A tryptophan on one helix of the target lay beside a strip of small and aliphatic side chains, bordered by charged residues. This site belonged to a STAS/SEC14 domain-containing protein from Cytophagales, and the binder was a 63-residue minibinder with two helices.

Target sequence: MKSLHHESNLEVTHLLKPNILYCNWIGPQTTEGIKQSGAVILDLQVRHAFRKILNDNTQVVGPWHLAARWTADEWFPAMVNAGMTHFAWVLSPNVFAETSAKRALPTGDVVTTFKSYDDAFAWLTDKP

Starting binder: DDDDDDDDEDRRAARAFARMLLRIFRRWIRRNGGRASAAQRRRFWRILLRMLRSFIRDLRRSQ

Here is the predicted structure of the unmutated complex.
């Protein structure tokens, strides 16, 4: 694996086999911080053209619902235009963070949610 | 003086975010420029502009 980005709220790692972009979000997330970090991930996506993303919210706490519509309506379409085909979302056990993520789901089949990293990883490795 | 500092901070943050989005667009064009239609380029640009407008709106709300 190779670290691509490291900040207090977000760690992004390239899992070399099976070529997955791993996004690990940590702690509380602000609306502005999500948008800044989302743009960082989009820049990495455009640079590397990952098809499969594992988004891990297990360490996220508190609500971030004010960024949910932006995530669903702007960020996800941008990621798809940059080559993403599958996004496995490991939900936070924190009810406020989980609720925020459910509000952030785009239309279509690009995103699937999971309760565990292992299920998300298995799902992504089963895809082309 | 204090008001000027807040306005300068917001302007710097907005410029930095806009520069990031412009870099993203330029990279996307380099990677897709020969294959992407004019419509595809306009669609991606419009998405980035909406991301920027939303970010600037959030800066105003932090007052």
């Amino acid at each position: 694996m190779k670290s691509l980005h490291h900040e207090s709220n977000l760690e992004v790692t390239h899992l070399l086999k099976p070529n997955i972009l791993y996004c690990n979000w940590i702690g509380p997330q602000t609306t502005e911080g999500i948008k800044q970090s989302g743009a960082v991930i989009l820049d990495l996506q455009v640079r590397h053209a990952f098809r499969k993303i594992l988004n891990d919210n297990t360490q996220v706490v508190g609500p971030w619902h004010l960024a949910a519509r932006w995530t669903a309506d702007e960020w996800f379409p941008a990621m798809v235009n940059a080559g993403m085909t599958h996004f496995a979302w490991v939900l936070s056990p924190n009810v406020f963070a989980e609720t925020s993520a459910k509000r952030a789901l785009p239309t279509g089949d690009v995103v699937t949610t999971f309760k565990s990293y292992d299920d998300a990883f298995a799902w992504l490795t089963d895809k082309p | 003086d204090d008001d000027d500092d807040d306005d300068d901070e917001d302007r710097r943050a907005a410029r930095a975010f806009a520069r990031m989005l412009l870099r993203i667009f330029r990279r996307w064009i380099r990677r897709n420029g020969g294959r992407a239609s004019a419509a595809q380029r306009r669609r991606f640009w419009r998405i980035l502009l909406r991301m920027l407008r939303s970010f600037i709106r959030d800066l105003r709300r932090s007052q």

All structures and outcomes described here were computed, and none was measured in an experiment.

Initially, binder F17, M20, I24 and W28 on the first helix lay along the target stretch from K35 to V46. From the second helix, binder F44 and I47 covered target A78, while binder M51 reached target L42 and W70. Each mutant was built on the best design so far and compared with it.

## Mutant 1

M20->Q, W28->S and F55->H were together predicted to be severely damaging. Binder M20 had rested on target A39 and V40, W28 on target V46, and F55 on target E32, K35 and Q36. No reliable complex emerged, perhaps because all three replacements offered less nonpolar surface.

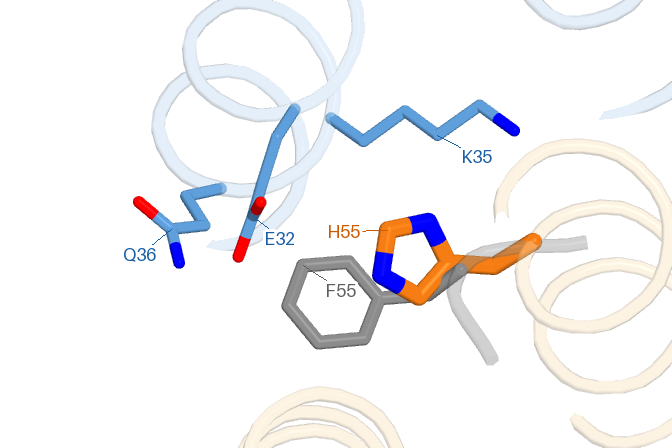
Binder F55->H near target E32, K35 and Q36, with the old side chain gray, the new one orange and target residues blue. The close-ups each come from a single predicted structure, whose polar contacts are dashed; only those that persist from model to model count as bonds in the text.

## Mutant 2

Combining R31->Y, M51->W and R61->D was predicted to be highly damaging. Binder Y31 lay against target V46 and R47, giving up a hydrogen bond to the latter's backbone. Binder W51 retained target L42 and W70 and added G38, A39, W75 and A78, while position 61 stayed unengaged. The broader contact did not explain the loss, although the rigid indole may have crowded the site.

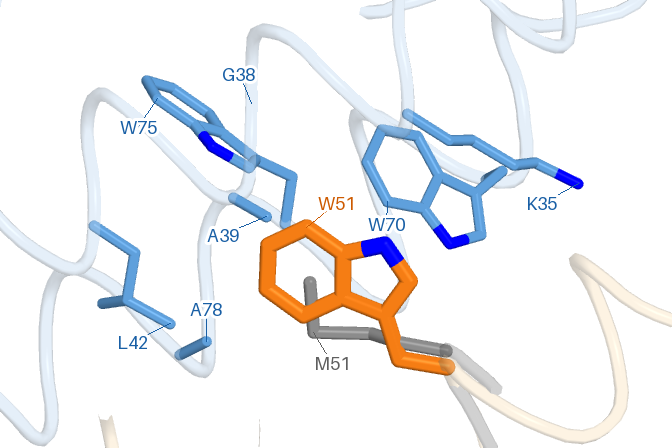
Binder M51->W among target G38, A39, L42, W70, W75 and A78.

## Mutant 3

W28->Y with R50->D was predicted to be very damaging. Binder W28 had hydrogen-bonded to the backbone of target N81, and binder R50 had formed a salt bridge with target E74. The mutant's placement was uncertain. Aspartate might have repelled that glutamate, and tyrosine might not have reproduced the indole's bond.

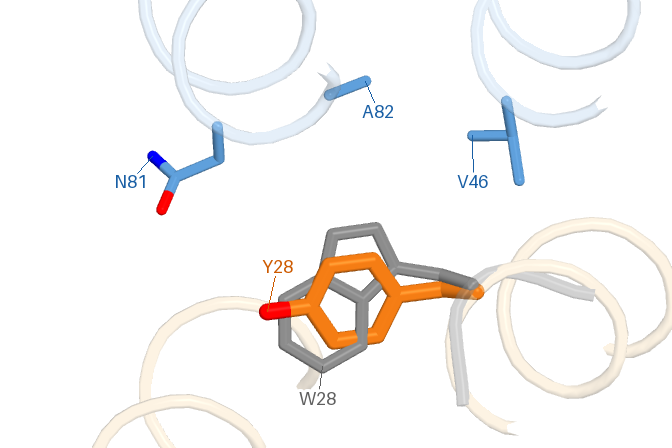
Binder W28->Y near target V46, N81 and A82.

## Mutant 4

The substitutions I24->E and R31->L were predicted to be severely damaging. Binder I24 had nestled against target A39, L42 and D43, so glutamate would bring charge to a largely nonpolar patch beside another acid. Leucine could not supply the side-chain hydrogen bond of binder R31. No dependable pose was available to test either explanation.

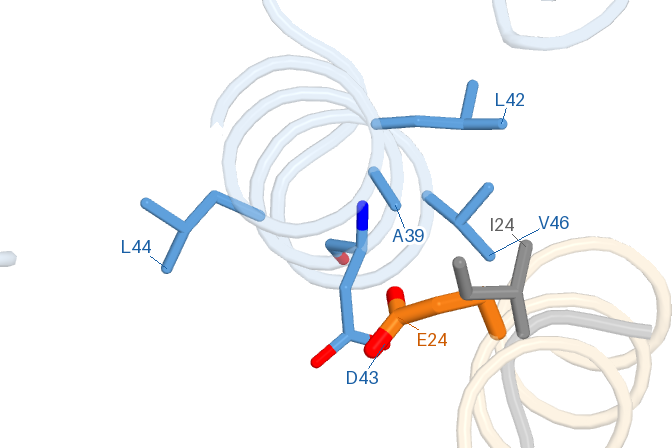
Binder I24->E, overlaid on the earlier pose, with target A39, L42, D43 and V46.

## Mutant 5

At the same positions, I24->H and R31->Y were also predicted to be highly damaging. The binding mode again remained unresolved. Histidine, like glutamate, may have been too polar for the patch around target L42, but both mutants also removed binder R31.

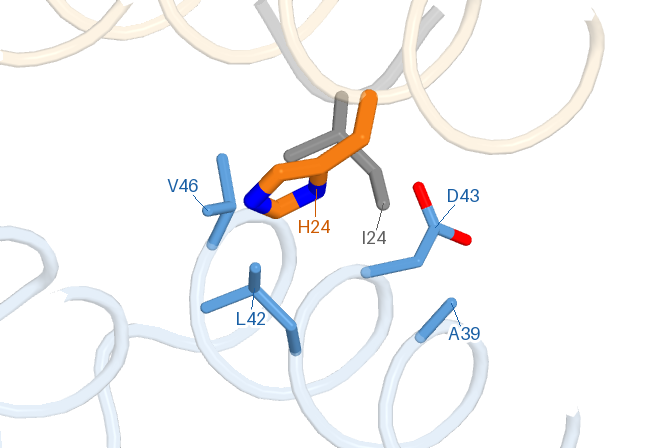
Binder I24->H near target A39, L42, D43 and V46.

## Mutant 6

Pairing R27->N with I47->K was predicted to be strongly damaging. Binder R27 had formed a salt bridge with target D43, and binder I47 had covered target P77 and A78. Losing that ion pair while placing a charge over nonpolar residues could explain why no credible complex formed in the model.

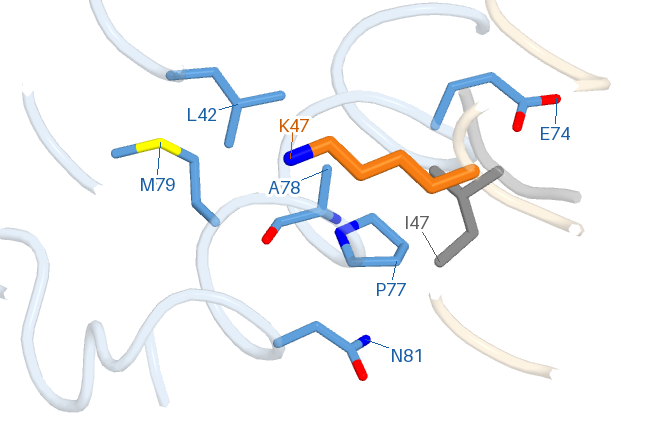
Binder I47->K, overlaid on the earlier pose, with target E74, P77, A78 and N81.

## Mutant 7

R27->D, S54->R and F55->W were jointly predicted to be very damaging. The mutant could not be placed reliably. In the earlier pose, binder D27 would face acidic target D43, and binder R54 would meet basic target K35, to which serine had hydrogen-bonded. The larger ring at binder position 55 could not be judged separately.

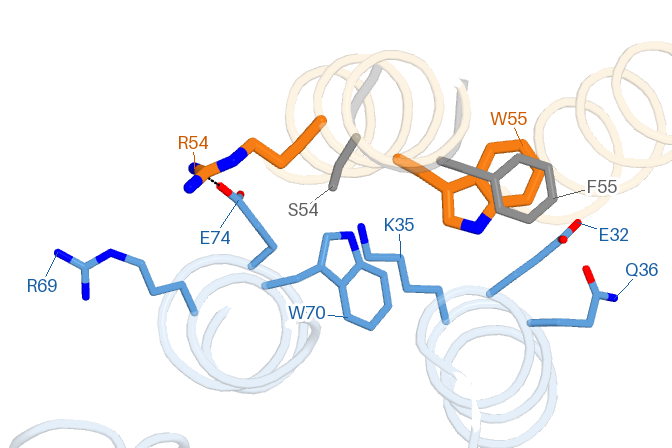
Binder S54->R and F55->W near target E32, K35, Q36 and W70.

## Mutant 8

Two leucine substitutions, F17->L and R27->L, were predicted to be severely damaging. Binder F17 had spread across target K35, Q36 and A39, whereas leucine only grazed A39. Binder L27 still touched target R47 but lost the salt bridge to target D43. A new hydrogen bond from binder R31 to the backbone of target V46 apparently did not compensate.

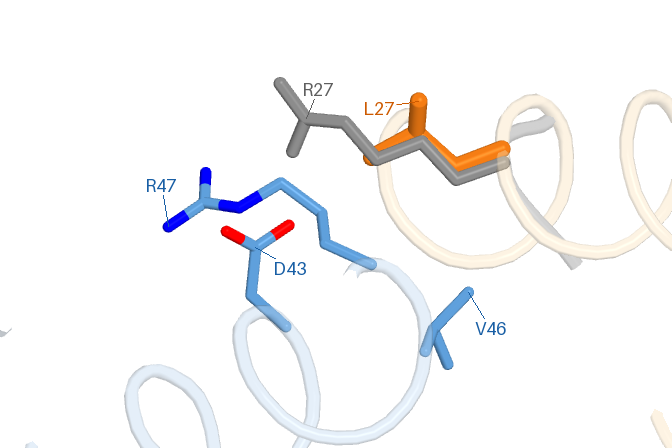
Binder R27->L near target D43, V46 and R47.

## Mutant 9

R31->N plus M51->I was predicted to be highly damaging. Binder N31 bonded to the backbone of target V46 instead of R47. Binder I51 kept target W70 but exchanged L42 for E74, and binder S54 lost its backbone hydrogen bond to target K35. Branched isoleucine may have lacked methionine's reach.

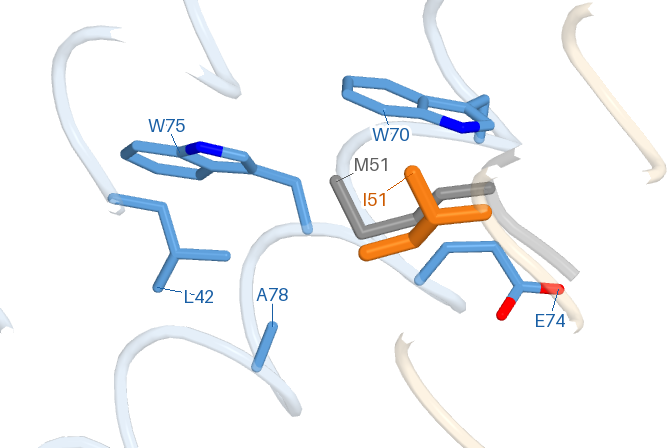
Binder M51->I near target L42, W70 and E74.

## Mutant 10

R50->N and M51->Y were predicted to be damaging, though less drastically than the preceding mutants. Binder N50 scarcely reached target E74, ending the salt bridge. Binder Y51 contacted target K35, A39, W70 and W75 and hydrogen-bonded to the backbones of the first two, but left target L42. Either loss could have outweighed these gains.

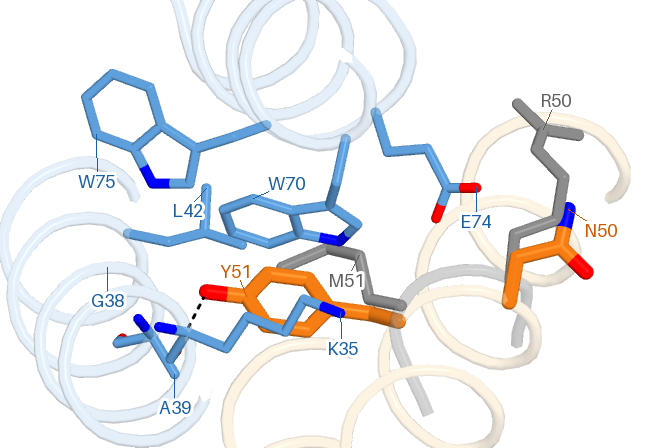
Binder M51->Y and R50->N with target K35, A39, L42, W70, E74 and W75.

## Mutant 11

The neighboring substitutions R43->T and F44->I were predicted to be strongly damaging. Binder position 43 only brushed target N81 before and after. Binder F44 had lain against target A78 and N81, which isoleucine hardly reached, making loss of the ring the likelier cause.

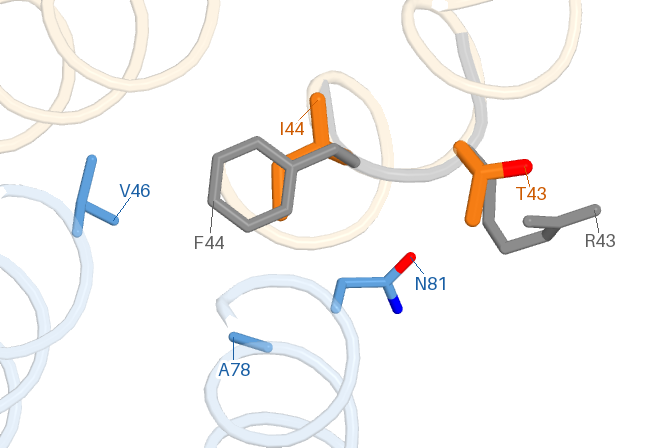
Binder F44->I and R43->T near target V46, A78 and N81.

## Mutant 12

M20->L with I29->L was predicted to be advantageous. Binder L20 kept target A39 and traded V40 for D43, while binder R23 gained a salt bridge to target D43. Binder position 29 had no lasting contact in either form. Leucine favors helices and may have helped at either position. Both substitutions were carried forward.

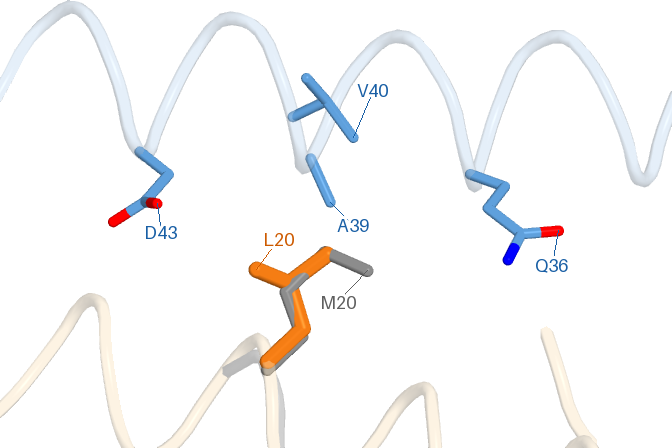
Binder M20->L near target A39, V40 and D43.

## Mutant 13

Adding N32->Q, A38->P and D58->S was predicted to be advantageous. Binder S58 hydrogen-bonded to target K35 in place of aspartate's salt bridge. Binder Q32 made a marginal new contact with target N81, and binder position 38 remained outside the interface. These contacts did not clearly account for the gain. This mutant became the best design so far.

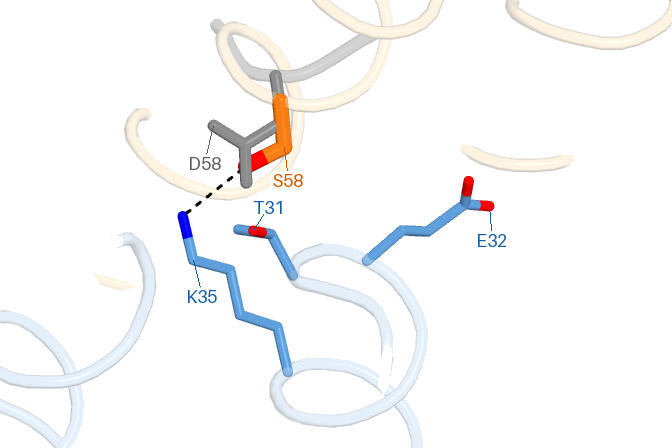
Binder D58->S near target T31, E32 and K35.

## Mutant 14

D8->A and D10->N were predicted to be tolerated, with essentially no change. Neither binder position engaged the target before or after. Elsewhere, binder I24 and R27 lost contact with target V46, and binder S58 lost its bond to target K35, suggesting these contacts were dispensable. The substitutions were not retained.

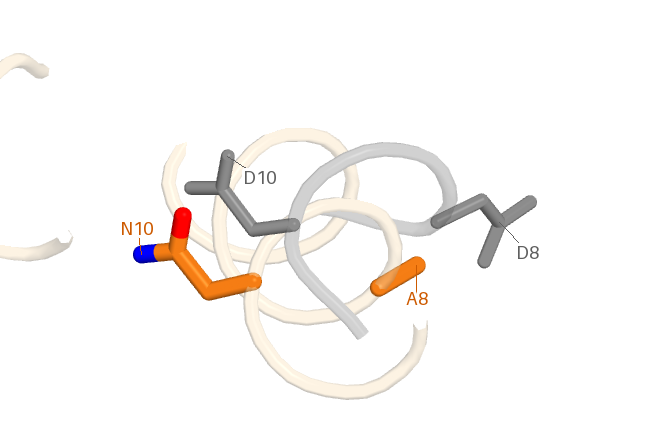
Binder D8->A and D10->N, with no target residue close enough to draw.

## Mutant 15

Together, R27->A and F55->K were predicted to be severely damaging. Binder A27 lost the salt bridge to target D43 and barely met target V46. Binder K55 formed a salt bridge with target E32 and a hydrogen bond with target Q36, but no longer lay against target K35. The new polar contacts seemingly could not offset the losses.

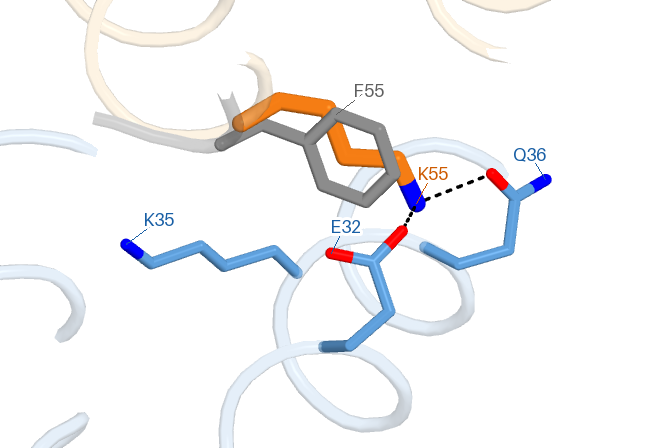
Binder F55->K near target E32, K35 and Q36.

## Mutant 16

A13->E with I47->M was predicted to be tolerated, leaving the design about level. Binder position 13 stayed clear of the target. Binder M47 still covered target P77 and A78, exchanging E74 for N81, although binder W28 lost its bond to the backbone of target N81. Another nonpolar side chain thus appeared acceptable at binder position 47. Neither substitution was kept.

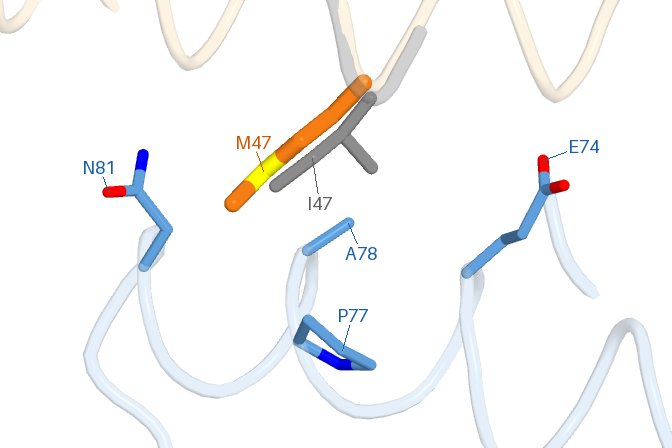
Binder I47->M near target E74, P77, A78 and N81.

## Final design and preferences of the site

Mutant 13 was the best overall, carrying M20->L, I29->L, N32->Q, A38->P and D58->S. It was predicted to improve on the start, with a confidently modelled interface.

Final binder: DDDDDDDDEDRRAARAFARLLLRIFRRWLRRQGGRASPAQRRRFWRILLRMLRSFIRSLRRSQ

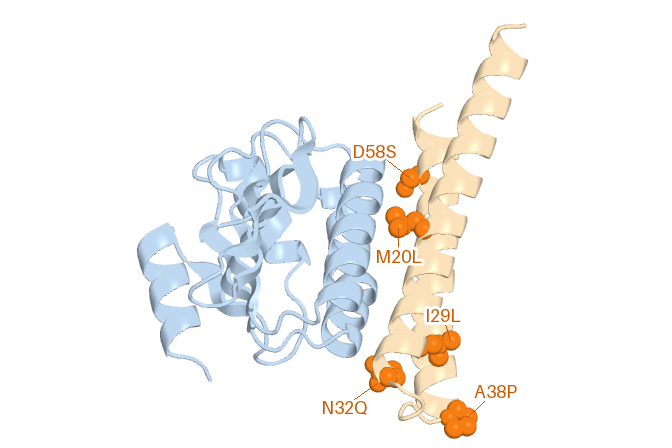
The final complex, with the target pale blue, the binder pale orange and side chains differing from the start as orange spheres.

Because substitutions were always combined, individual preferences remained inferences. The predictions favored a nonpolar center: binder L20 and I24 over target A39, flexible binder M51 reaching target L42 and W70, and isoleucine or methionine at binder position 47 over target P77 and A78. Aromatic rings flanked it, with binder F17 and F55 against target K35 and Q36, and binder W28 and F44 near target N81.

At the edges, the predictions favored binder R27 and R50 opposite target D43 and E74, and serines at binder positions 54 and 58 beside target K35. Every mutant replacing binder R31 also fared poorly. The predictions argued against polar or charged residues in the center, smaller replacements for the aromatics, rings or branching at binder position 51, and acids facing the target's acids.